The target was small ribosomal subunit protein uS15 from Leptospira biflexa serovar Patoc.

Target sequence (residues cited without a prefix): MITKEQKQQIIATFGSKPNDTGSAEVQIALLDSRIKDLTEHFKANKKDFHSRRGLIAMVNQRKSLLEYLKRSNLESYKKLIEKLGLRK

Starting antibody Fv (heavy chain H:, light chain L:, each numbered sequentially): VH: EVQLVESGAEVKKPGSSVKVSCKASGDTDNNIDVSWVRQAPGQGLEWMGGILSAEGIRNYAQKFQGRVTITADESTSTAYMELSSLRSEDTAVYYCARLELFVTEDLNLIWAMDVWGQGTTVTVSS VL: QSALTQPASVSGSLGQSVTISCTGSSSLFDEDGLVSWYQQHPGKAPNLMIYDEDRASGVSNRFSGSKSGNTASLTISGLQAEDEADYYCSSSEDDGYFVFGGGTKLTVL

Modelled complex:
Amino acid sequence: MITKEQKQQIIATFGSKPNDTGSAEVQIALLDSRIKDLTEHFKANKKDFHSRRGLIAMVNQRKSLLEYLKRSNLESYKKLIEKLGLRK
Amino acid sequence: EVQLVESGAEVKKPGSSVKVSCKASGDTDNNIDVSWVRQAPGQGLEWMGGILSAEGIRNYAQKFQGRVTITADESTSTAYMELSSLRSEDTAVYYCARLELFVTEDLNLIWAMDVWGQGTTVTVSS
Amino acid sequence: QSALTQPASVSGSLGQSVTISCTGSSSLFDEDGLVSWYQQHPGKAPNLMIYDEDRASGVSNRFSGSKSGNTASLTISGLQAEDEADYYCSSSEDDGYFVFGGGTKLTVL
């Protein structure tokens, strides 16, 4: 679970404007943070099938947004995946 | 440590059905996540279908759609694969494999088959 | 015909490295070709070696996975005689649907 402060920092870091909560970049960054949190829970609780379903859903949502961003703004996509440490 | 033990070898006639069982031992998990993979003599691995018990998902490869039925009995930790309308080309070794959801370094998800049964030989001959 | 393409065979000498490729369509690979790799010795069940770019538990660090575009690669360094086996790539979807490559026979010379 991310805090209000963490959410605001993500919006400030990845948004194009103050309070930019609607951009693909911000949505992907918020999902990435939530996936990190749920991943720690899932690794410790492999039999929690509700968290398994939730993790699958968030990873798929992030993938869909990344595909959209790649199609709509390739340069922003490249910068975002580098900032988030994706694609090794 | 989980082990998968499959039912014994079978000899079947064309047109009949076969039902192979796959029992998990060493794990008290009520959930059954299993794939079925076959291998004809001298040939490669061929995915047939699988079950994700908690999600209520059963998937079948298009080649086997309509002939294969995959079920599970959580009370005995056993998965079953039934293949109907058998033909000589269905002669193969049939493997069950446990599906595990892995988290990659990039925080992506991948299903993989981490534990395999010993294989069940099914021979279809007249 | 398999939707994942592997070379039918590769060979290498003891102590050298070999790379086995696995190529599919962009629709099959759904960005970056998330692929698992399996080793199969004659008469035995397959073993999971690599999921994406990570080694399965107990797998030697001589085995590594990598990916670029719609191609995944398995690299085996420091070849040993016991590495002689068939190797299969597989891709999976989030609902547990799988496709296997045709397999690659590795011969250690």
């Amino acid at each position: 679970m991310i805090t209000k402060e963490q959410k605001q920092q993500i919006i400030a870091t990845f948004g194009s404007k103050p309070n930019d909560t609607g951009s693909a970049e911000v949505q992907i960054a918020l999902l990435d943070s939530r996936i990190k949190d749920l991943t720690e829970h899932f690794k410790a609780n492999k039999k929690d099938f509700h968290s398994r379903r939730g993790l699958i859903a968030m990873v798929n949502q992030r993938k869909s947004l990344l595909e959209y961003l790649k199609r709509s703004n390739l340069e922003s996509y490249k910068k975002l995946i580098e900032k988030l440490g994706l694609r090794k | 440590e989980v082990q998968l033990v499959e039912s014994g070898a079978e000899v079947k006639k064309p047109g009949s059905s076969v039902k192979v069982s796959c029992k998990a031992s060493g794990d008290t998990d009520n959930n059954i996540d299993v794939s079925w993979v076959r291998q004809a003599p001298g040939q490669g691995l061929e995915w047939m279908g699988g079950i994700l018990s908690a999600e209520g998902i059963r998937n079948y490869a298009q080649k086997f759609q309509g002939r294969v039925t995959i079920t599970a009995d959580e009370s005995t930790s056993t998965a079953y694969m039934e293949l109907s309308s058998l033909r000589s080309e269905d002669t193969a070794v049939y493997y069950c494999a446990r599906l595990e959801l892995f988290v990659t370094e990039d925080l992506n998800l991948i299903w993989a088959m981490d534990v395999w049964g010993q294989g069940t030989t099914v021979t279809v001959s007249s | 015909q398999s939707a994942l393409t592997q070379p039918a065979s590769v060979s290498g000498s003891l102590g050298q490295s070999v790379t086995i490729s696995c190529t599919g369509s962009s629709s099959l690979f759904d960005e970056d070709g998330l692929v698992s790799w399996y080793q199969q010795h004659p008469g035995k069940a397959p073993n999971l070696m690599i999921y994406d770019e990570d080694r399965a538990s107990g797998v030697s660090n001589r085995f590594s996975g990598s990916k670029s575009g719609n191609t995944a690669s398995l690299t085996i360094s420091g070849l040993q005689a016991e590495d002689e086996a068939d190797y299969y790539c597989s891709s999976s979807e989030d609902d547990g649907y799988f496709v296997f490559g045709g397999g690659t026979k590795l011969t250690v010379l």

All structures and binding effects described here were computed and would need experimental confirmation.

Introducing H:A54G in CDR-H2 was predicted to raise binding. H:Ala54 had rested against Phe49, which glycine only grazed. However, H:Glu55 now lay against Phe49 and Arg53, and H:Asn31 hydrogen-bonded to the Lys47 backbone, although H:Asp106 lost its bond to the Arg87 backbone. Glycine may have let the loop settle differently. This mutant became the baseline.

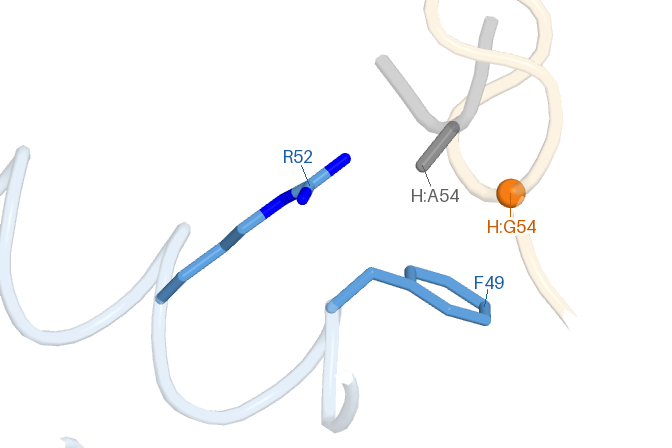
H:A54G is shown with the old side chain gray, the new residue orange, and target Phe49 and Arg52 blue. Only one of the repeated predictions is pictured each time, with dashes for its possible hydrogen bonds; the description keeps to bonds found in a majority of the models.

Binding-wise, the H:E55D/H:L109V mutant was predicted to be improved. The shorter H:Asp55 gave up packing against Phe49 and Arg53 but kept the salt bridges to Arg52 and Arg53. In CDR-H3, H:Val109 retained Leu55 and Val59 while releasing Ile56, and H:Glu105 and H:Asp106 gained contacts with Arg87. Neither substitution could be credited alone, and both entered the baseline.

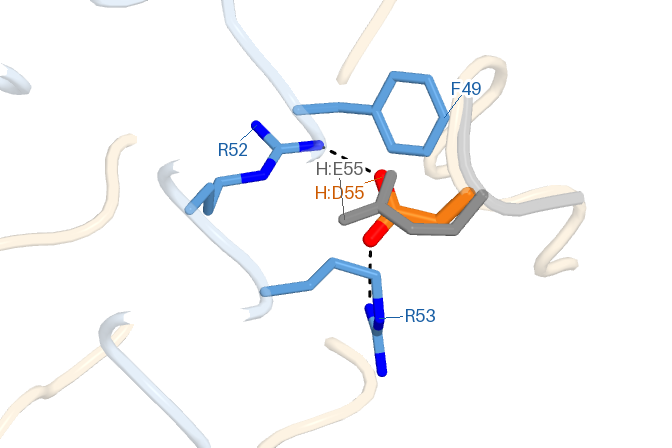
H:E55D is shown with target Phe49, Arg52 and Arg53.

For L:D30W/L:E31D in CDR-L1, the computed call was that binding stayed flat. Where the old residues had made little contact, L:Trp30 leaned on Lys63, and L:Asp31 formed a salt bridge with Lys70 and a backbone hydrogen bond to Lys88. These additions brought no evident advantage, and the baseline stood.

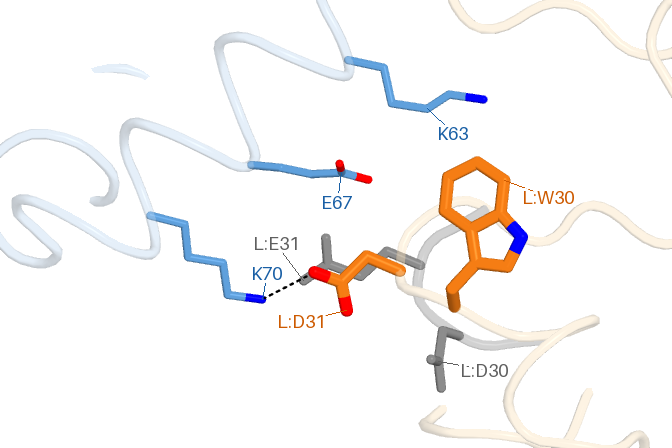
L:D30W/L:E31D is shown with target Lys63, Glu67 and Lys70.

With H:G54F engineered in, the antibody was modelled as an essentially unchanged partner. Unlike glycine, the ring covered Phe49, His50 and Arg53, but the salt bridges from H:Asp55 to Arg53 and H:Glu105 to Arg87 disappeared. New packing may have been offset by lost charge pairing. Glycine was retained.

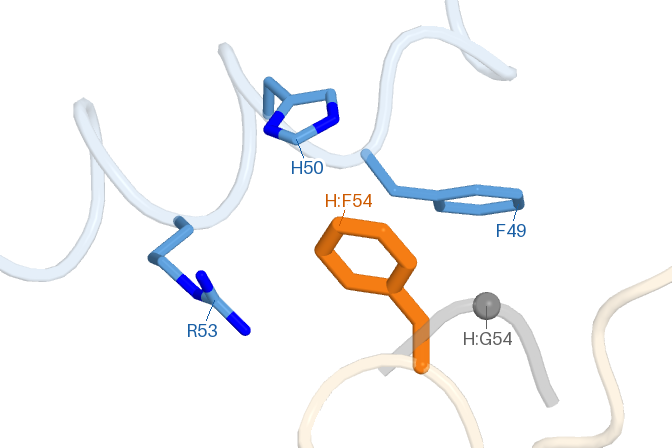
H:G54F is shown with target Phe49, His50 and Arg53.

Introducing H:D27W/H:N108Q lowered predicted binding. Position H:27 in CDR-H1 made no lasting contact as either residue, and H:Gln108 in CDR-H3 only skimmed Val59 and Arg62, much as asparagine had. The substituted sites thus explained little, although nearby H:Asp106 lost its packing and salt bridge with Arg87. The pair was dropped.

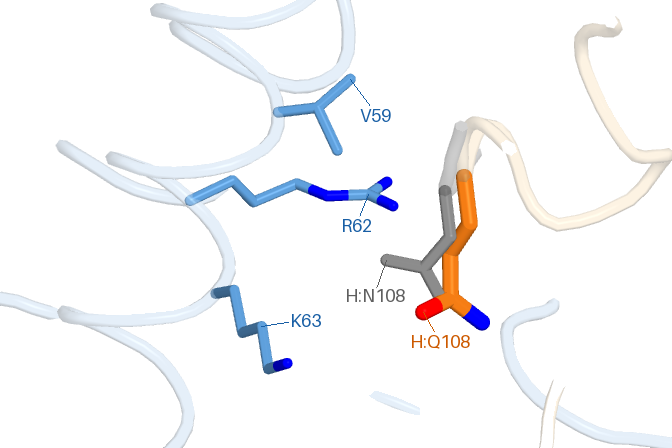
H:N108Q is shown with target Val59, Arg62 and Lys63.

In computed binding, the H:D27W/H:I57E mutant was about unchanged. H:Trp27 again found no steady partner, and glutamate in CDR-H2 lost the faint touch of H:Ile57 on Arg53. An acid near that arginine was evidently not enough to create a salt bridge. The baseline remained.

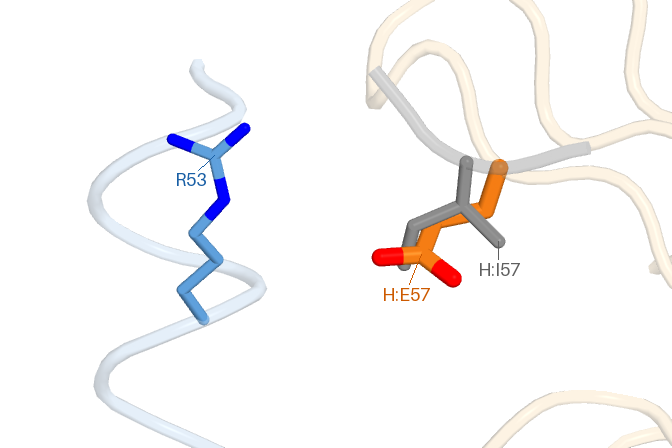
H:I57E is shown with target Arg53.

The prediction for H:N31M/H:D33W in CDR-H1 was that binding went sharply down. H:Met31 lay against Lys47 and Phe49, where asparagine had hardly engaged the target. H:Trp33 packed against Phe49 and Arg52 but removed the aspartate's salt bridge to Arg52, and H:Asp55 lost its bridge to that arginine too. Covering a positive charge while withdrawing its counter-charges was a plausible cause, though the substitutions were not separated. Neither was kept.

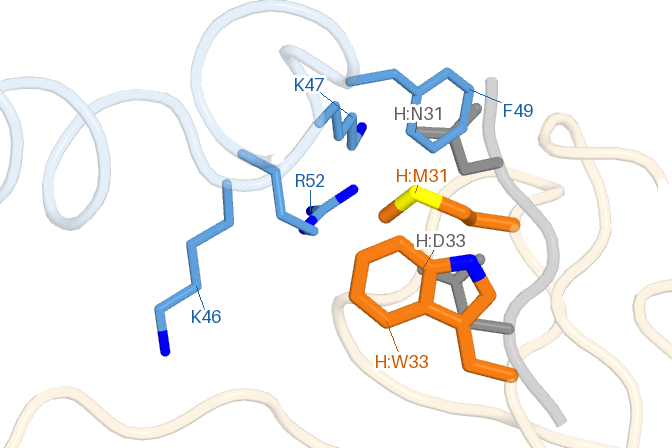
H:N31M/H:D33W is shown with target Lys46, Lys47, Phe49 and Arg52.

With H:L101I built into CDR-H3, the target was expected to find the antibody a looser partner. Isoleucine kept leucine's contacts with Arg52 and Ile56 and added Phe42. Elsewhere, H:Asp55 lost its salt bridge to Arg53, H:Leu107 its backbone hydrogen bond to Arg62, and H:Val109 its contact with Leu55. Branching closer to the backbone may have shifted the loop's fit. Leucine stayed.

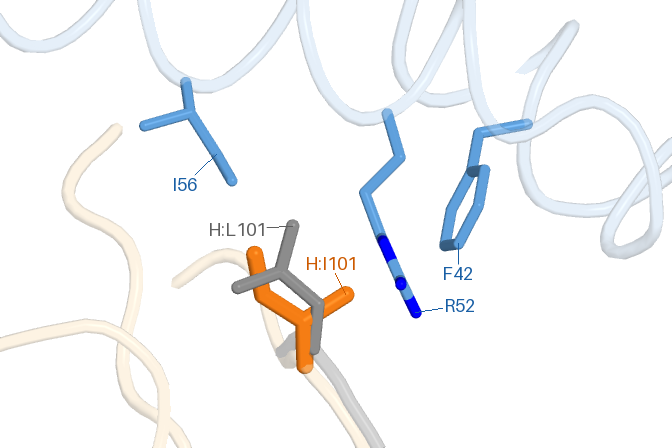
H:L101I is shown with target Phe42, Arg52 and Ile56.

Introducing L:D54W in CDR-L2 was predicted to leave binding intact. Aspartate had brushed Arg87, and tryptophan merely brushed Lys88 at the target's C-terminus, so its large ring found little to cover. Contacts elsewhere were both gained and lost, and the substitution was not adopted.

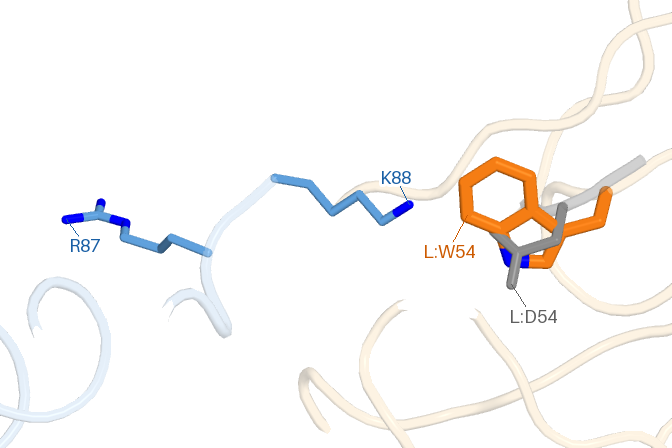
L:D54W is shown with target Arg87 and Lys88.

Binding-wise, the H:G54M mutant was modelled as roughly unchanged. Methionine reached Phe49 more fully than glycine, and Lys88 gained salt bridges from H:Asp106 and L:Asp52. As with phenylalanine, however, the bridges from H:Asp55 to Arg53 and H:Glu105 to Arg87 were lost, suggesting another even trade. The baseline held.

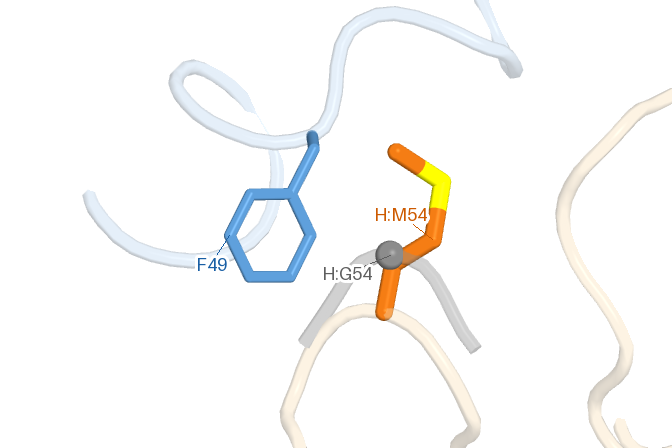
H:G54M is shown with target Phe49.

For H:L107Y/L:D30W, the computed call was that binding went slightly up. In CDR-H3, tyrosine preserved leucine's contacts with Ile35 and Lys36 and its backbone hydrogen bond to Arg62, while trading packing on Asp32 and Arg62 for Thr39. L:Trp30 lay against Lys63 and Glu67, where aspartate had made no steady contact. Aromatic rings can cover the aliphatic parts of such helical side chains, which may have helped. Neither substitution was tested alone, and both joined the baseline.

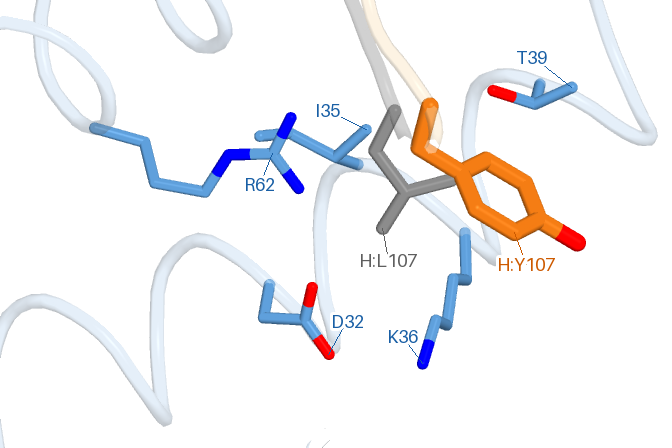
H:L107Y is shown with target Asp32, Ile35, Lys36, Thr39 and Arg62.

With H:N31W/L:D94H engineered in, the antibody was predicted to be much the same partner. H:Trp31 turned a glancing contact with Lys47 into packing, and H:Asp29 formed a salt bridge to that lysine. In CDR-L3, histidine lost the contact of L:Asp94 with Ile56 and its hydrogen bond to Asn60. Gains and losses may have cancelled, and the pair was set aside.

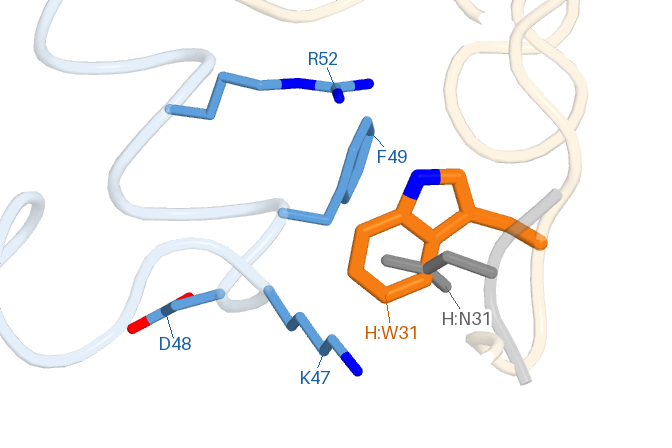
H:N31W is shown with target Lys47, Asp48, Phe49 and Arg52.

Introducing H:G54Y/L:W30Y left predicted binding about where it was. H:Tyr54 spread over Phe49, His50 and Arg53, as phenylalanine had, while L:Tyr30 gave up Lys63 and Glu67 and only grazed Lys70. H:Leu101 and H:Val103 also lost Phe42. Again, a mutant with more bulk at H:54 offered no net gain, and the baseline stood.

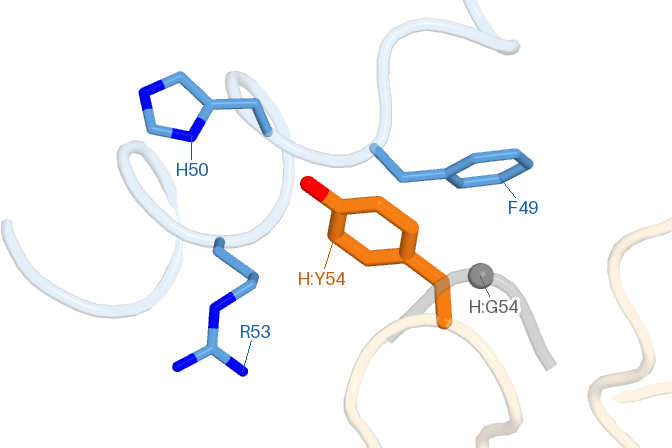
H:G54Y is shown with target Phe49, His50 and Arg53.

In modelled binding, the H:I57K mutant was essentially unchanged. Lysine lost isoleucine's marginal contact with Arg53 and found no replacement. Together with the earlier glutamate mutant, this suggested a peripheral position tolerant of either charge. Isoleucine was retained.

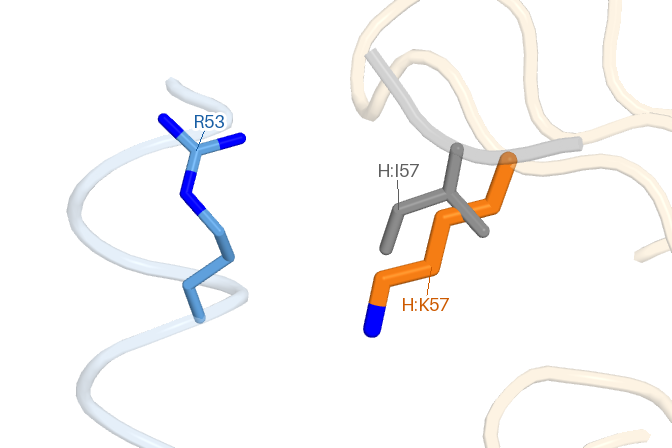
H:I57K is shown with target Arg53.

The prediction for H:D29E/H:L101V was that binding went down. H:Glu29 in CDR-H1 still met Lys47, and H:Val101 still met Phe42, Arg52 and Ile56, but the salt bridges from H:Asp55 to Arg52 and H:Glu100 to Lys46 were lost. The parallel with isoleucine suggested that β-branching suited H:101 poorly, although H:D29E could have contributed. Both were discarded.

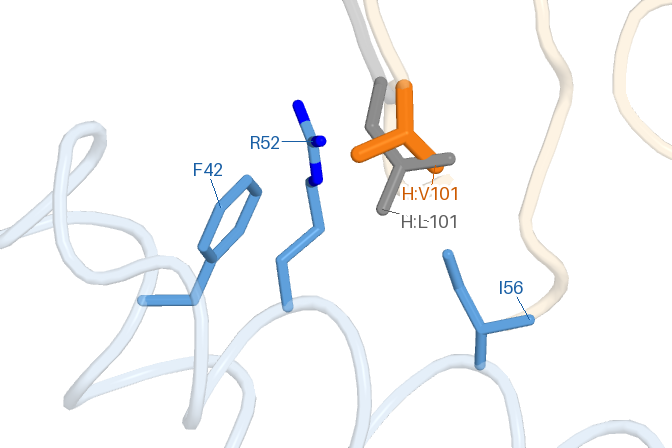
H:L101V is shown with target Phe42, Arg52 and Ile56.

With H:D33K/H:L101W built in, the target was expected to find the antibody a far looser partner. No reliable bound arrangement emerged, so the new contacts could not be described. H:Asp33 had paired with Arg52, and H:Leu101 had fitted against Phe42, Arg52 and Ile56. Repulsion from lysine, crowding by tryptophan, or both might have disrupted this patch. The baseline was kept.

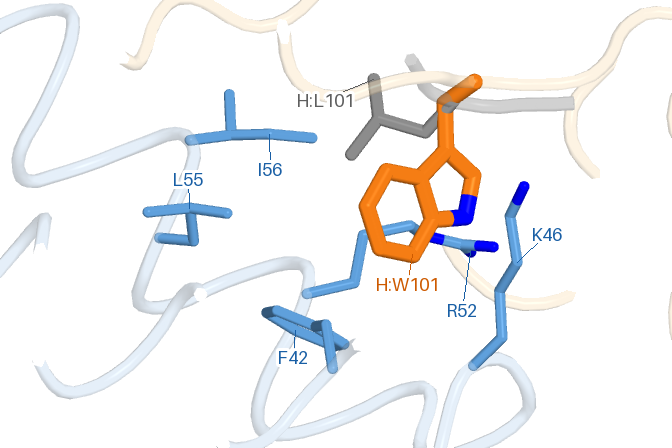
H:L101W is shown with target Phe42, Lys46, Arg52, Leu55 and Ile56.

The best design overall carried H:A54G/H:E55D/H:L107Y/H:L109V/L:D30W: VH: EVQLVESGAEVKKPGSSVKVSCKASGDTDNNIDVSWVRQAPGQGLEWMGGILSGDGIRNYAQKFQGRVTITADESTSTAYMELSSLRSEDTAVYYCARLELFVTEDYNVIWAMDVWGQGTTVTVSS VL: QSALTQPASVSGSLGQSVTISCTGSSSLFWEDGLVSWYQQHPGKAPNLMIYDEDRASGVSNRFSGSKSGNTASLTISGLQAEDEADYYCSSSEDDGYFVFGGGTKLTVL

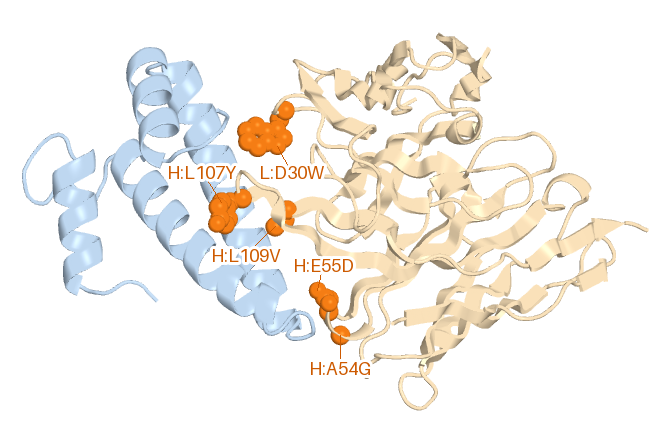
The final complex is shown with the target pale blue, the binder pale orange, and side chains differing from the start as orange spheres.

This design was predicted to bind far better than the starting antibody, with moderate confidence in its modelled interface. The predictions favored acids facing the target's basic patch: H:Asp33 and H:Asp55 at Arg52, H:Asp55 also at Arg53, and H:Glu100 at Lys46. Beside them, they favored a nonpolar CDR-H3 surface along the helices, with leucine at H:101 against Phe42, Arg52 and Ile56, H:Val103 against Thr39 and Phe42, H:Val109 against Leu55, Ile56 and Val59, and H:Trp111 against Arg52. Backbone hydrogen bonds from H:Asp106 and H:Tyr107 held Arg62, and aromatics introduced together at H:107 and L:30 added a slight benefit.

Glycine was preferred to alanine at H:54, where larger residues brought nothing further, and mutants at peripheral H:57 and L:54 made little difference. The predictions argued against β-branched residues at H:101, against the H:D27W/H:N108Q pair, and most strongly against combinations that removed the acid at H:33 while adding bulk around Arg52.